# Designing a minibinder against Immunity protein 7

The target was Immunity protein 7 of a polymorphic toxin system.

Target sequence: MYQYHGWAVVIEGTGDEAGNGGKVNIYEKVKKYIEDLQPNVDVLDMKAINGQYHLWMTGLWNREPSSKFSPAEIMNNIGIIAPGSYGMLYVFNNEHPKHSNEFKVYVLARGNVEEKNDPFLSPLIPVVADDSDI

Starting binder sequence: HPRIAELRQNYLRALYRELFALGRALDALGEDDVAARAAVEARIEEVDRQISRVIRGEDDEYLIRANQ

This is the structural model for those sequences.
Amino acid sequence: MYQYHGWAVVIEGTGDEAGNGGKVNIYEKVKKYIEDLQPNVDVLDMKAINGQYHLWMTGLWNREPSSKFSPAEIMNNIGIIAPGSYGMLYVFNNEHPKHSNEFKVYVLARGNVEEKNDPFLSPLIPVVADDSDI
Amino acid sequence: HPRIAELRQNYLRALYRELFALGRALDALGEDDVAARAAVEARIEEVDRQISRVIRGEDDEYLIRANQ
């Protein structure tokens, strides 16, 4: 089982190198990017809400996808296209060799994605000791 | 390939930077620059198509060979 839940506020960069696109609309490029992926993922969408672009993703697969459809890679690519963006992604993979009962957290900020431990929901399935309830 | 995600990200970063630079170049051209504007617009379309191929993984073999 592989499940993911994520959101982002999509914001263009502010410098020449950071992605001011001139006549190229950066938000239309984020829209095109997610449209190219939508046939291969469950939920990936973006809407304008009060003058801001909000993106969300969620899905449930039998196992971890190939890297090009990986939710973490998607979040990183959002940061490449729109470097002002920020957001979070929670991933649970019960087949993970070391973290099979834990969420992995990916934080998008300042054009970069950073993996962090989850202090809130992990372990997802409580560990019960049959011989001890201490 | 263990590094394909990194290779795609690096290539996409370069392509989007070029795309945005082309958009700024187009914004700086006057309307009398008909041939120059058409050339920049054609390059934008070409880069856009390349981005779509990379996103779909259609260039993975090229990226792997180019970085061996």
């Amino acid at each position: 089982m592989y499940q993911y839940h994520g959101w982002a506020v999509v914001i263009e960069g502010t410098g020449d190198e950071a992605g001011n696109g001139g006549k190229v609309n950066i938000y239309e490029k984020v829209k095109k990017y997610i449209e190219d992926l939508q046939p291969n993922v469950d939920v990936l969408d973006m809407k304008a809400i009060n003058g801001q672009y909000h993106l969300w993703m969620t899905g449930l697969w039998n196992r971890e996808p190939s890297s090009k459809f990986s939710p973490a890679e998607i979040m990183n690519n959002i940061g490449i296209i729109a470097p002002g963006s920020y957001g979070m992604l929670y991933v649970f993979n019960n087949e993970h060799p070391k973290h099979s009962n834990e969420f992995k957290v990916y934080v998008l900020a300042r054009g970069n994605v950073e993996e962090k431990n989850d202090p809130f929901l992990s372990p997802l399935i409580p560990v019960v000791a049959d011989d001890s309830d201490i | 390939h263990p590094r394909i995600a990194e290779l795609r990200q690096n290539y996409l970063r370069a392509l989007y930077r070029e795309l945005f630079a082309l958009g700024r170049a187009l914004d700086a051209l006057g309307e009398d620059d008909v041939a120059a504007r058409a050339a920049v617009e054609a390059r934008i379309e070409e880069v856009d198509r390349q981005i779509s191929r990379v996103i779909r993984g259609e260039d993975d073999e090229y990226l792997i060979r180019a970085n061996q």

Every structure and effect described here was predicted by computation, and none was measured.

## 1. Variant F20L

F20L replaced Phe20 in the binder's first helix, whose ring lay against the target's Gly19, Gly21, Val24, Ile26 and Ile81. The mutation was predicted to diminish binding, so the starting design remained the running best. Leucine reached only Gly21 and Ile26, and binder Arg24 lost hold of target Asp16. The smaller side chain probably could not span this patch.

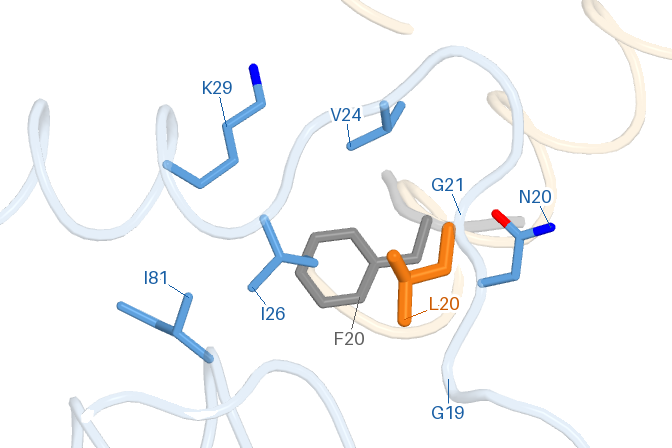
F20L, with the old side chain gray, the new one orange, and target residues including Gly21, Val24, Ile26 and Ile81 blue. Throughout, dashed lines are the polar contacts of just the one model drawn; the discussion ignores those that don't recur across predictions.

## 2. Variant Y16L, L26K

In the first helix, Y16L altered a contact with target Ile80 and Ile81, and L26K one with target Lys23. Together they were predicted to diminish binding greatly. Binder Leu16 still met both isoleucines, but Lys26 left Lys23. Repulsion between the lysines or loss of the aromatic ring could have been responsible.

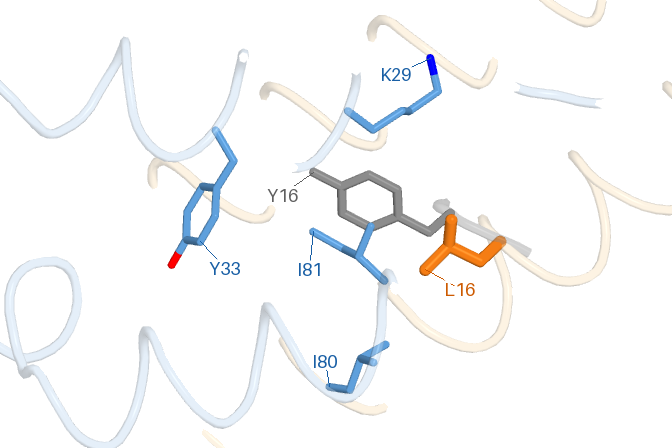
Y16L beside target Lys29, Tyr33, Ile80 and Ile81.

## 3. Variant F20T, S52R, I55Y

F20T changed the ring facing target Ile26 and Ile81. In the second helix, S52R replaced a serine hydrogen-bonded to target Lys32 and Asp36, and I55Y an isoleucine resting on target Tyr33 and Leu37. Predicted binding was sharply diminished. The binder could not be placed reliably, so no contacts were available to explain why.

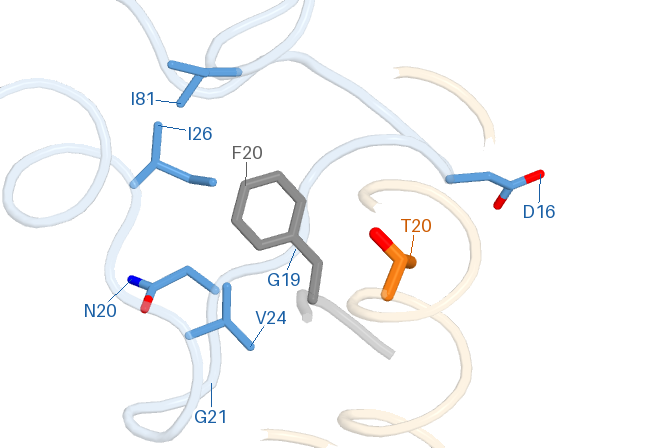
F20T with target residues including Gly21, Val24, Ile26 and Ile81.

## 4. Variant A5S, F20Y, D27E

Along the first helix, A5S replaced an alanine that grazed target Ser67 and Glu73, F20Y added a hydroxyl to the ring by target Ile81, and D27E lengthened an aspartate salt-bridged to target Lys23. The combination was predicted to boost binding and became the running best.

Binder Ser5 hydrogen-bonded to Glu73, while Tyr20 kept most of the ring's packing and bonded to the Ile81 backbone. Binder Glu27 lay against target Gly22 and Lys23 without the salt bridge. The new hydrogen bonds plausibly helped, although no mutation could be credited alone.

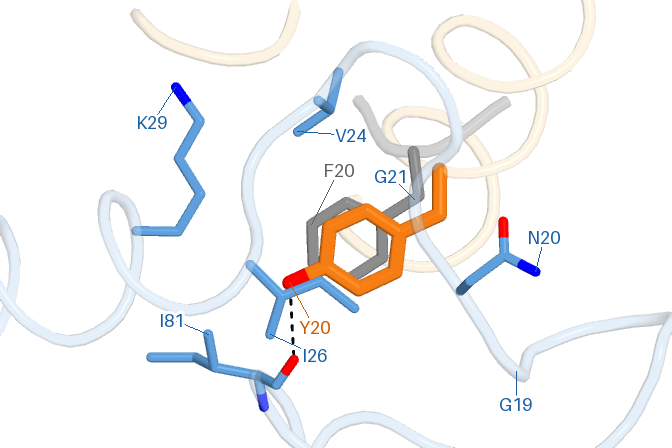
F20Y among target Gly21, Val24, Ile26 and Ile81.

## 5. Variant Y20M

Y20M exchanged the binder tyrosine that touched target Gly21, Val24 and Ile26 and bonded to the Ile81 backbone. This was predicted to diminish binding. Methionine settled against target Ala18, Gly19, Gly21 and Ile26, giving up Val24 and Ile81. As with leucine, hydrophobic character alone seemed a poor substitute for the ring.

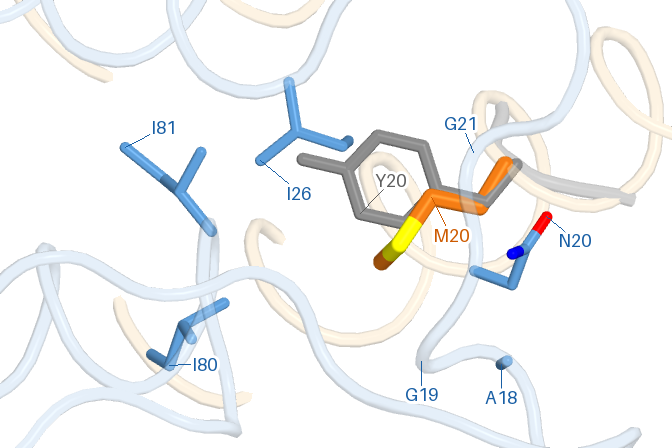
Y20M near target Ala18, Gly19, Gly21, Ile26 and Ile81.

## 6. Variant A25E, I55V

A25E put a charge on a first-helix site with no lasting target contact, and I55V trimmed a second-helix residue that, in the running best, touched only target Tyr33. The pair was predicted to boost binding and was carried forward.

Binder Val55 met both Tyr33 and Leu37 of the target, and binder Ser52 regained its hydrogen bond to target Asp36. The glutamate stayed out of contact. Valine may have let the helix seat better, though an indirect effect of the new charge was also possible.

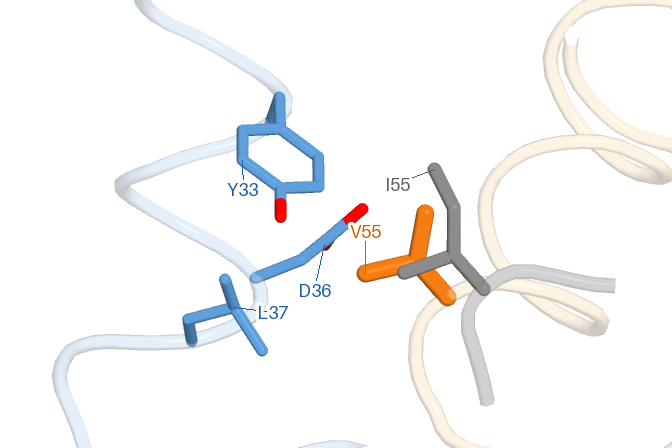
I55V beside target Tyr33, Asp36 and Leu37.

## 7. Variant R24H

R24H replaced a first-helix arginine that bonded to the backbones of target Glu17 and Asn20 and formed a salt bridge with Glu17. Predicted binding was essentially unchanged, and the running best kept arginine. Histidine gave up Glu17 but hydrogen-bonded to Asn20 and leaned on target Gly21 and Gly22. One grip on this loop apparently made up for the other.

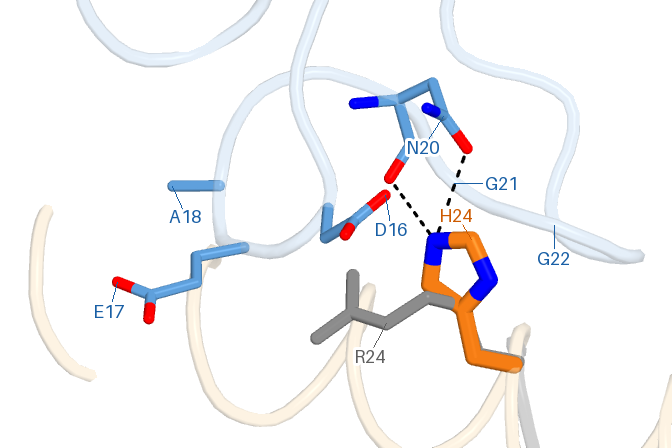
R24H alongside target Glu17, Asn20, Gly21 and Gly22.

## 8. Variant R8M, L19R, E27I

R8M removed a first-helix arginine that hydrogen-bonded to target Ser67, lay along Lys68 and paired with Glu73. Further along, L19R replaced a leucine against target Val24 and Lys29, and E27I a glutamate against target Gly22. The set was predicted to diminish binding severely. No dependable model of the complex emerged, so lost polar bonds or a positive charge near Lys29 remained conjectures.

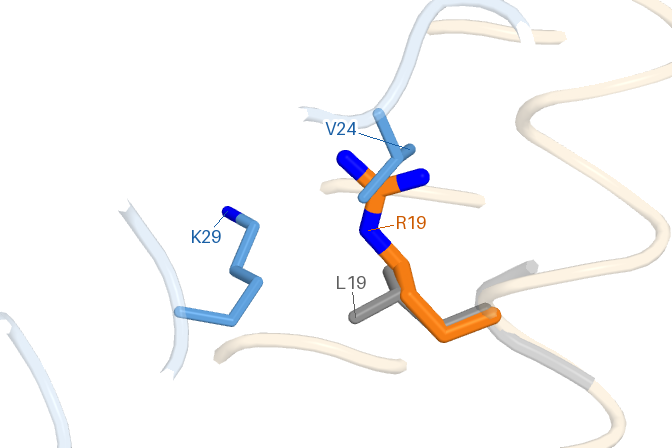
L19R near target Val24 and Lys29, with the variant superimposed on the earlier design's pose.

## 9. Variant Q9M, Y16F, R56A

In the first helix, Q9M changed a residue touching target Glu73, Asn76 and Ile80, and Y16F one touching target Ile81. In the second, R56A removed an arginine salt-bridged to target Asp36 but close to the like-charged Lys32. Binding was predicted to stay about level, and none was adopted.

Binder Met9 kept the same neighbors, and Phe16 met target Lys29, Ile80 and Ile81. Binder Ala56 retained a backbone hydrogen bond to target Lys68 while shedding both an attraction and a repulsion, which may have cancelled.

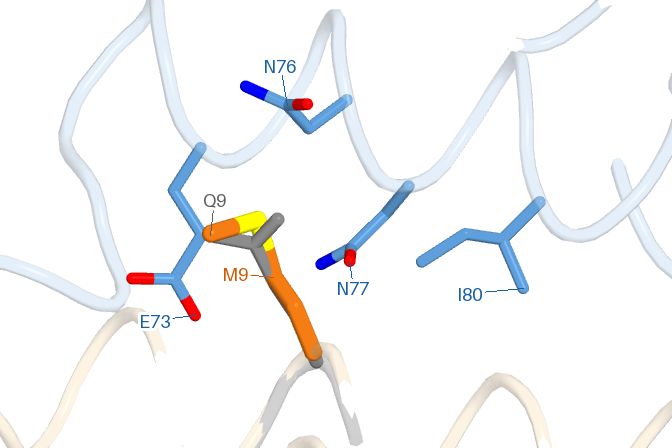
Q9M with target Glu73, Asn76, Asn77 and Ile80.

## 10. Variant Y11R

Y11R replaced a first-helix tyrosine that made no persistent contact with the target. This single mutation was predicted to boost binding and joined the running best. Arginine found no target partner either, so the contacts did not explain the gain.

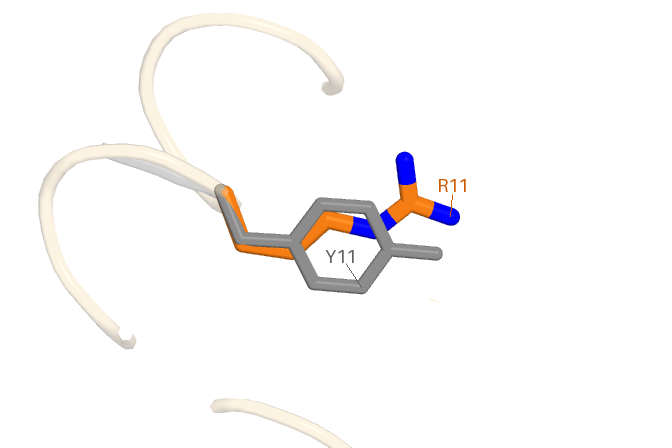
Y11R, with no target residue near enough to be shown.

## 11. Variant Y20D, E27D

Y20D replaced the tyrosine spanning target Gly21, Val24, Ile26 and the Ile81 backbone, and E27D shortened the glutamate against target Gly22 and Lys23. The prediction was for greatly diminished binding.

Binder Asp20 formed a salt bridge with target Lys29, but binder Asp27 fell out of contact and Gly23 lost its backbone bond to target Lys23. The new charge pair probably could not repay the lost packing and hydrogen bonds.

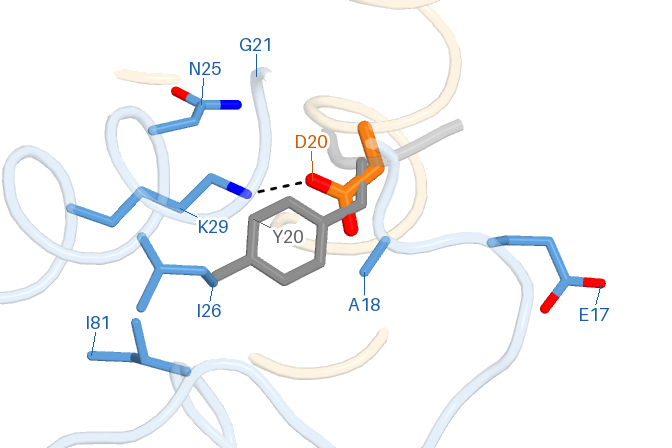
Y20D among target Gly21, Ile26, Lys29 and Ile81.

## 12. Variant S5F, E27D

S5F replaced the serine bonded to target Glu73, while E27D again shortened the residue against target Gly22 and Lys23. These mutations were predicted to diminish binding markedly. Binder Phe5 touched Glu73 without bonding, Asp27 disengaged, and Arg8 lost its bond to target Ser67. Loosening at both ends of the first helix was a plausible cause.

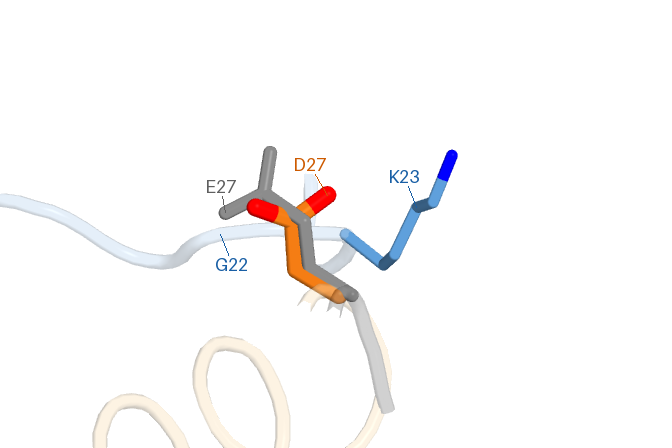
E27D beside target Gly22 and Lys23.

## 13. Variant Q9Y

Q9Y placed a ring where binder Gln9 rested on target Asn76 and Ile80. Tyrosine here was predicted to diminish binding. It touched the same residues and other contacts shifted little, leaving the cause unclear, although a rigid ring might have fitted less comfortably than a flexible chain.

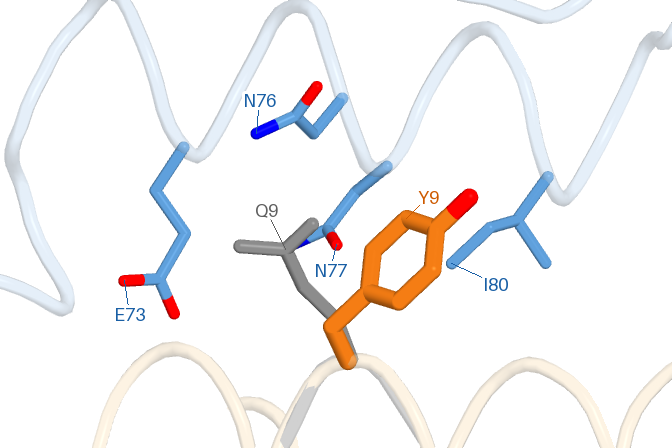
Q9Y near target Glu73, Asn76, Asn77 and Ile80.

## 14. Variant R8W, E27N

R8W replaced the arginine engaging target Ser67, Lys68 and Glu73, and E27N the glutamate on target Gly22 and Lys23. Modelled binding was strongly diminished. Tryptophan kept only Lys68, and asparagine only Lys23. Binder Ser5 and Arg56 also lost hydrogen bonds, while Gln9 gained bonds to target Glu73 and Asn76. Disruption of the polar network around the arginine likely contributed.

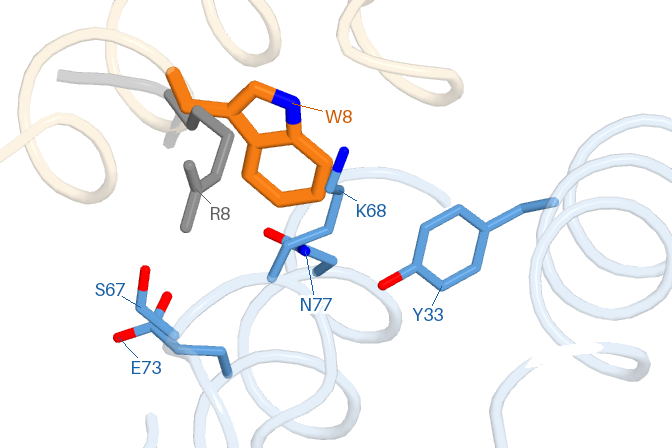
R8W with target residues including Ser67, Lys68 and Glu73.

## 15. Variant Y20W, R24Q, E25A

Y20W enlarged the ring bonded to target Ile81, R24Q replaced the arginine holding target Glu17 and Asn20, and E25A reverted a residue outside the interface. Jointly they were predicted to diminish binding by a wide margin.

Tryptophan spread over target Gly19, Ile26, Ile80, Ile81 and Pro83 but lacked tyrosine's hydrogen bond. Glutamine bonded to the backbones of target Asp16 and Asn20. Broader packing apparently did not offset what these mutations removed.

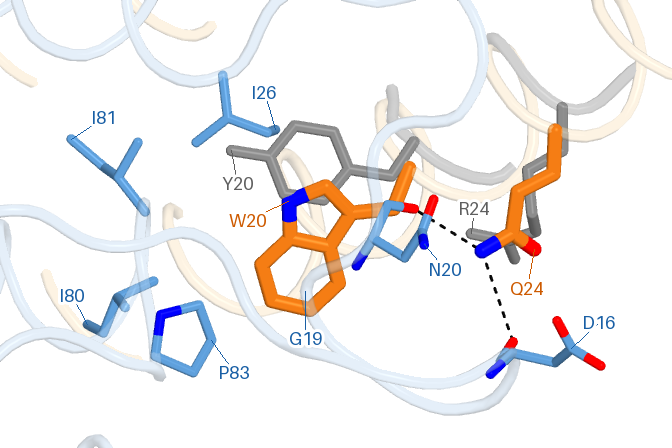
Y20W and R24Q with target Asp16, Asn20, Ile26, Ile81 and Pro83.

## 16. Variant Y20F, R49E, V55I

Y20F deleted the hydroxyl bonded to target Ile81, R49E reversed a second-helix charge with no regular target partner, and V55I enlarged the valine on target Tyr33 and Leu37. Binding was predicted to be heavily diminished.

Phenylalanine still touched Ile81 but could not bond to it, isoleucine lost Leu37, and glutamate remained unengaged. This was consistent with a preference for binder Tyr20 and Val55, though the charge reversal could also have mattered.

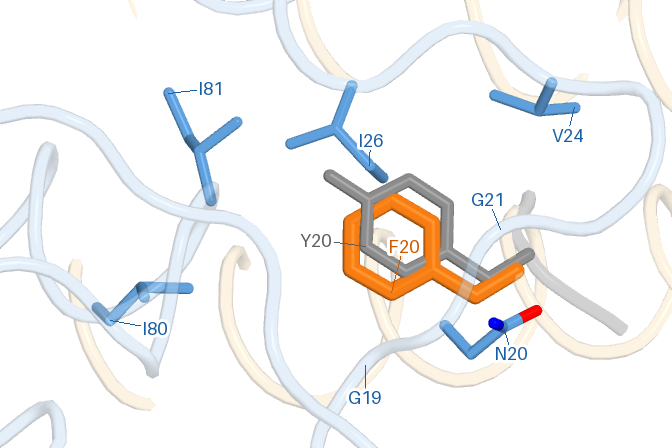
Y20F among target Gly19, Gly21, Ile26 and Ile81.

## 17. Variant Y20S, R24Q, S52A

Y20S removed the ring between target Ile26 and Ile81, R24Q the arginine on target Glu17 and Asn20, and S52A the hydroxyl bonded to target Asp36. The three were predicted to diminish binding steeply.

Binder Ser20 only brushed target Glu17 and Gly21, Gln24 touched Asn20 without bonding, and Ala52 lost contact. Binder Gly23 also lost its backbone bond to target Lys23. The shorter side chains probably could not reach their partners.

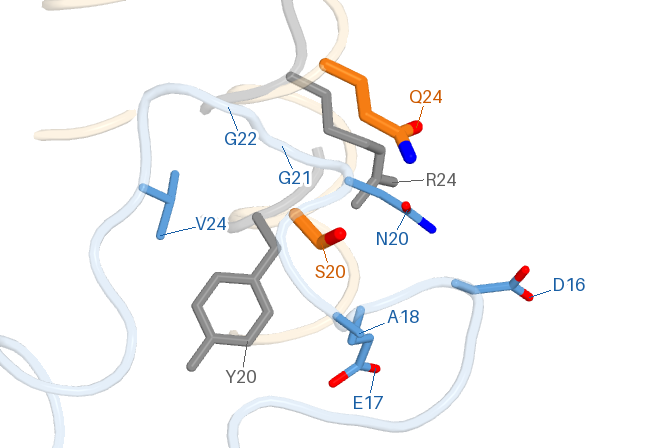
Y20S and R24Q beside target Glu17, Asn20, Gly21 and Val24.

## 18. Variant R8F, Q9M

R8F replaced the arginine tied to target Ser67, Lys68 and Glu73, and Q9M the glutamine on target Asn76 and Ile80. Computed binding was greatly diminished. Phenylalanine held no contact, methionine merely skimmed the surface, and binder Arg24 loosened its grip. Because Q9M had appeared in a neutral combination, losing Arg8 was the likelier cause.

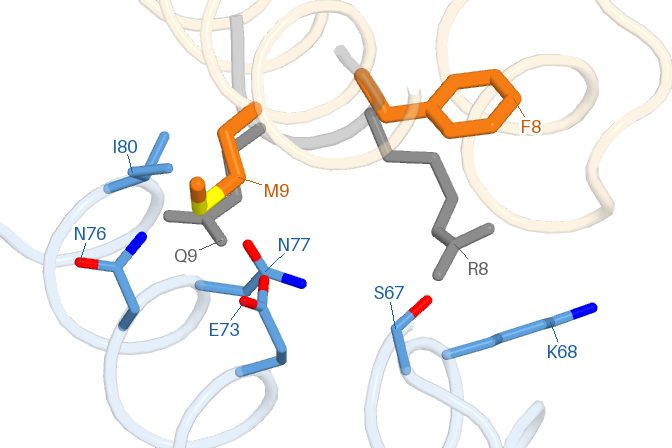
R8F and Q9M with target Ser67, Lys68, Glu73, Asn76 and Ile80.

## The final design and what the target wanted

The overall best was variant 10, carrying A5S, Y11R, F20Y, A25E, D27E and I55V. Together these mutations were predicted to boost binding greatly over the start, and the interface was modelled with confidence.

Final binder sequence: HPRISELRQNRLRALYRELYALGRELEALGEDDVAARAAVEARIEEVDRQISRVVRGEDDEYLIRANQ

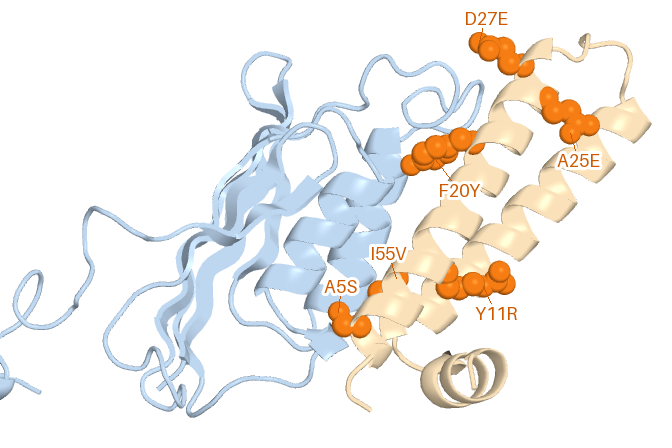
The final complex, with the target pale blue, the binder pale orange and side chains differing from the start as orange spheres.

The predictions favored tyrosine at binder position 20, with its ring against target Gly21, Val24 and Ile26 and a hydrogen bond to the Ile81 backbone. Binder Tyr16, Leu19 and Leu26 extended the packing. Along the target's loop, binder Gly23 made a backbone bond, position 24 accepted arginine or histidine, and glutamate appeared preferable at 27, although it was never varied alone.

Near target Ser67 and Glu73, the predictions favored a polar cluster of binder Ser5 and Arg8, with a flexible residue at 9. On the second helix, the best design used a compact Val55 against target Tyr33 and Leu37, Asp48 opposite target Lys29, and Ser52 and Arg56 opposite target Asp36. Binder Arg11 was favored despite lying outside the interface.

The predictions argued directly against leucine or methionine at 20 and tyrosine at 9. With less certainty, because the mutations came in groups, they also disfavored small polar residues or tryptophan at 20, hydrophobic replacements at 5 and 8, and shorter side chains at 27.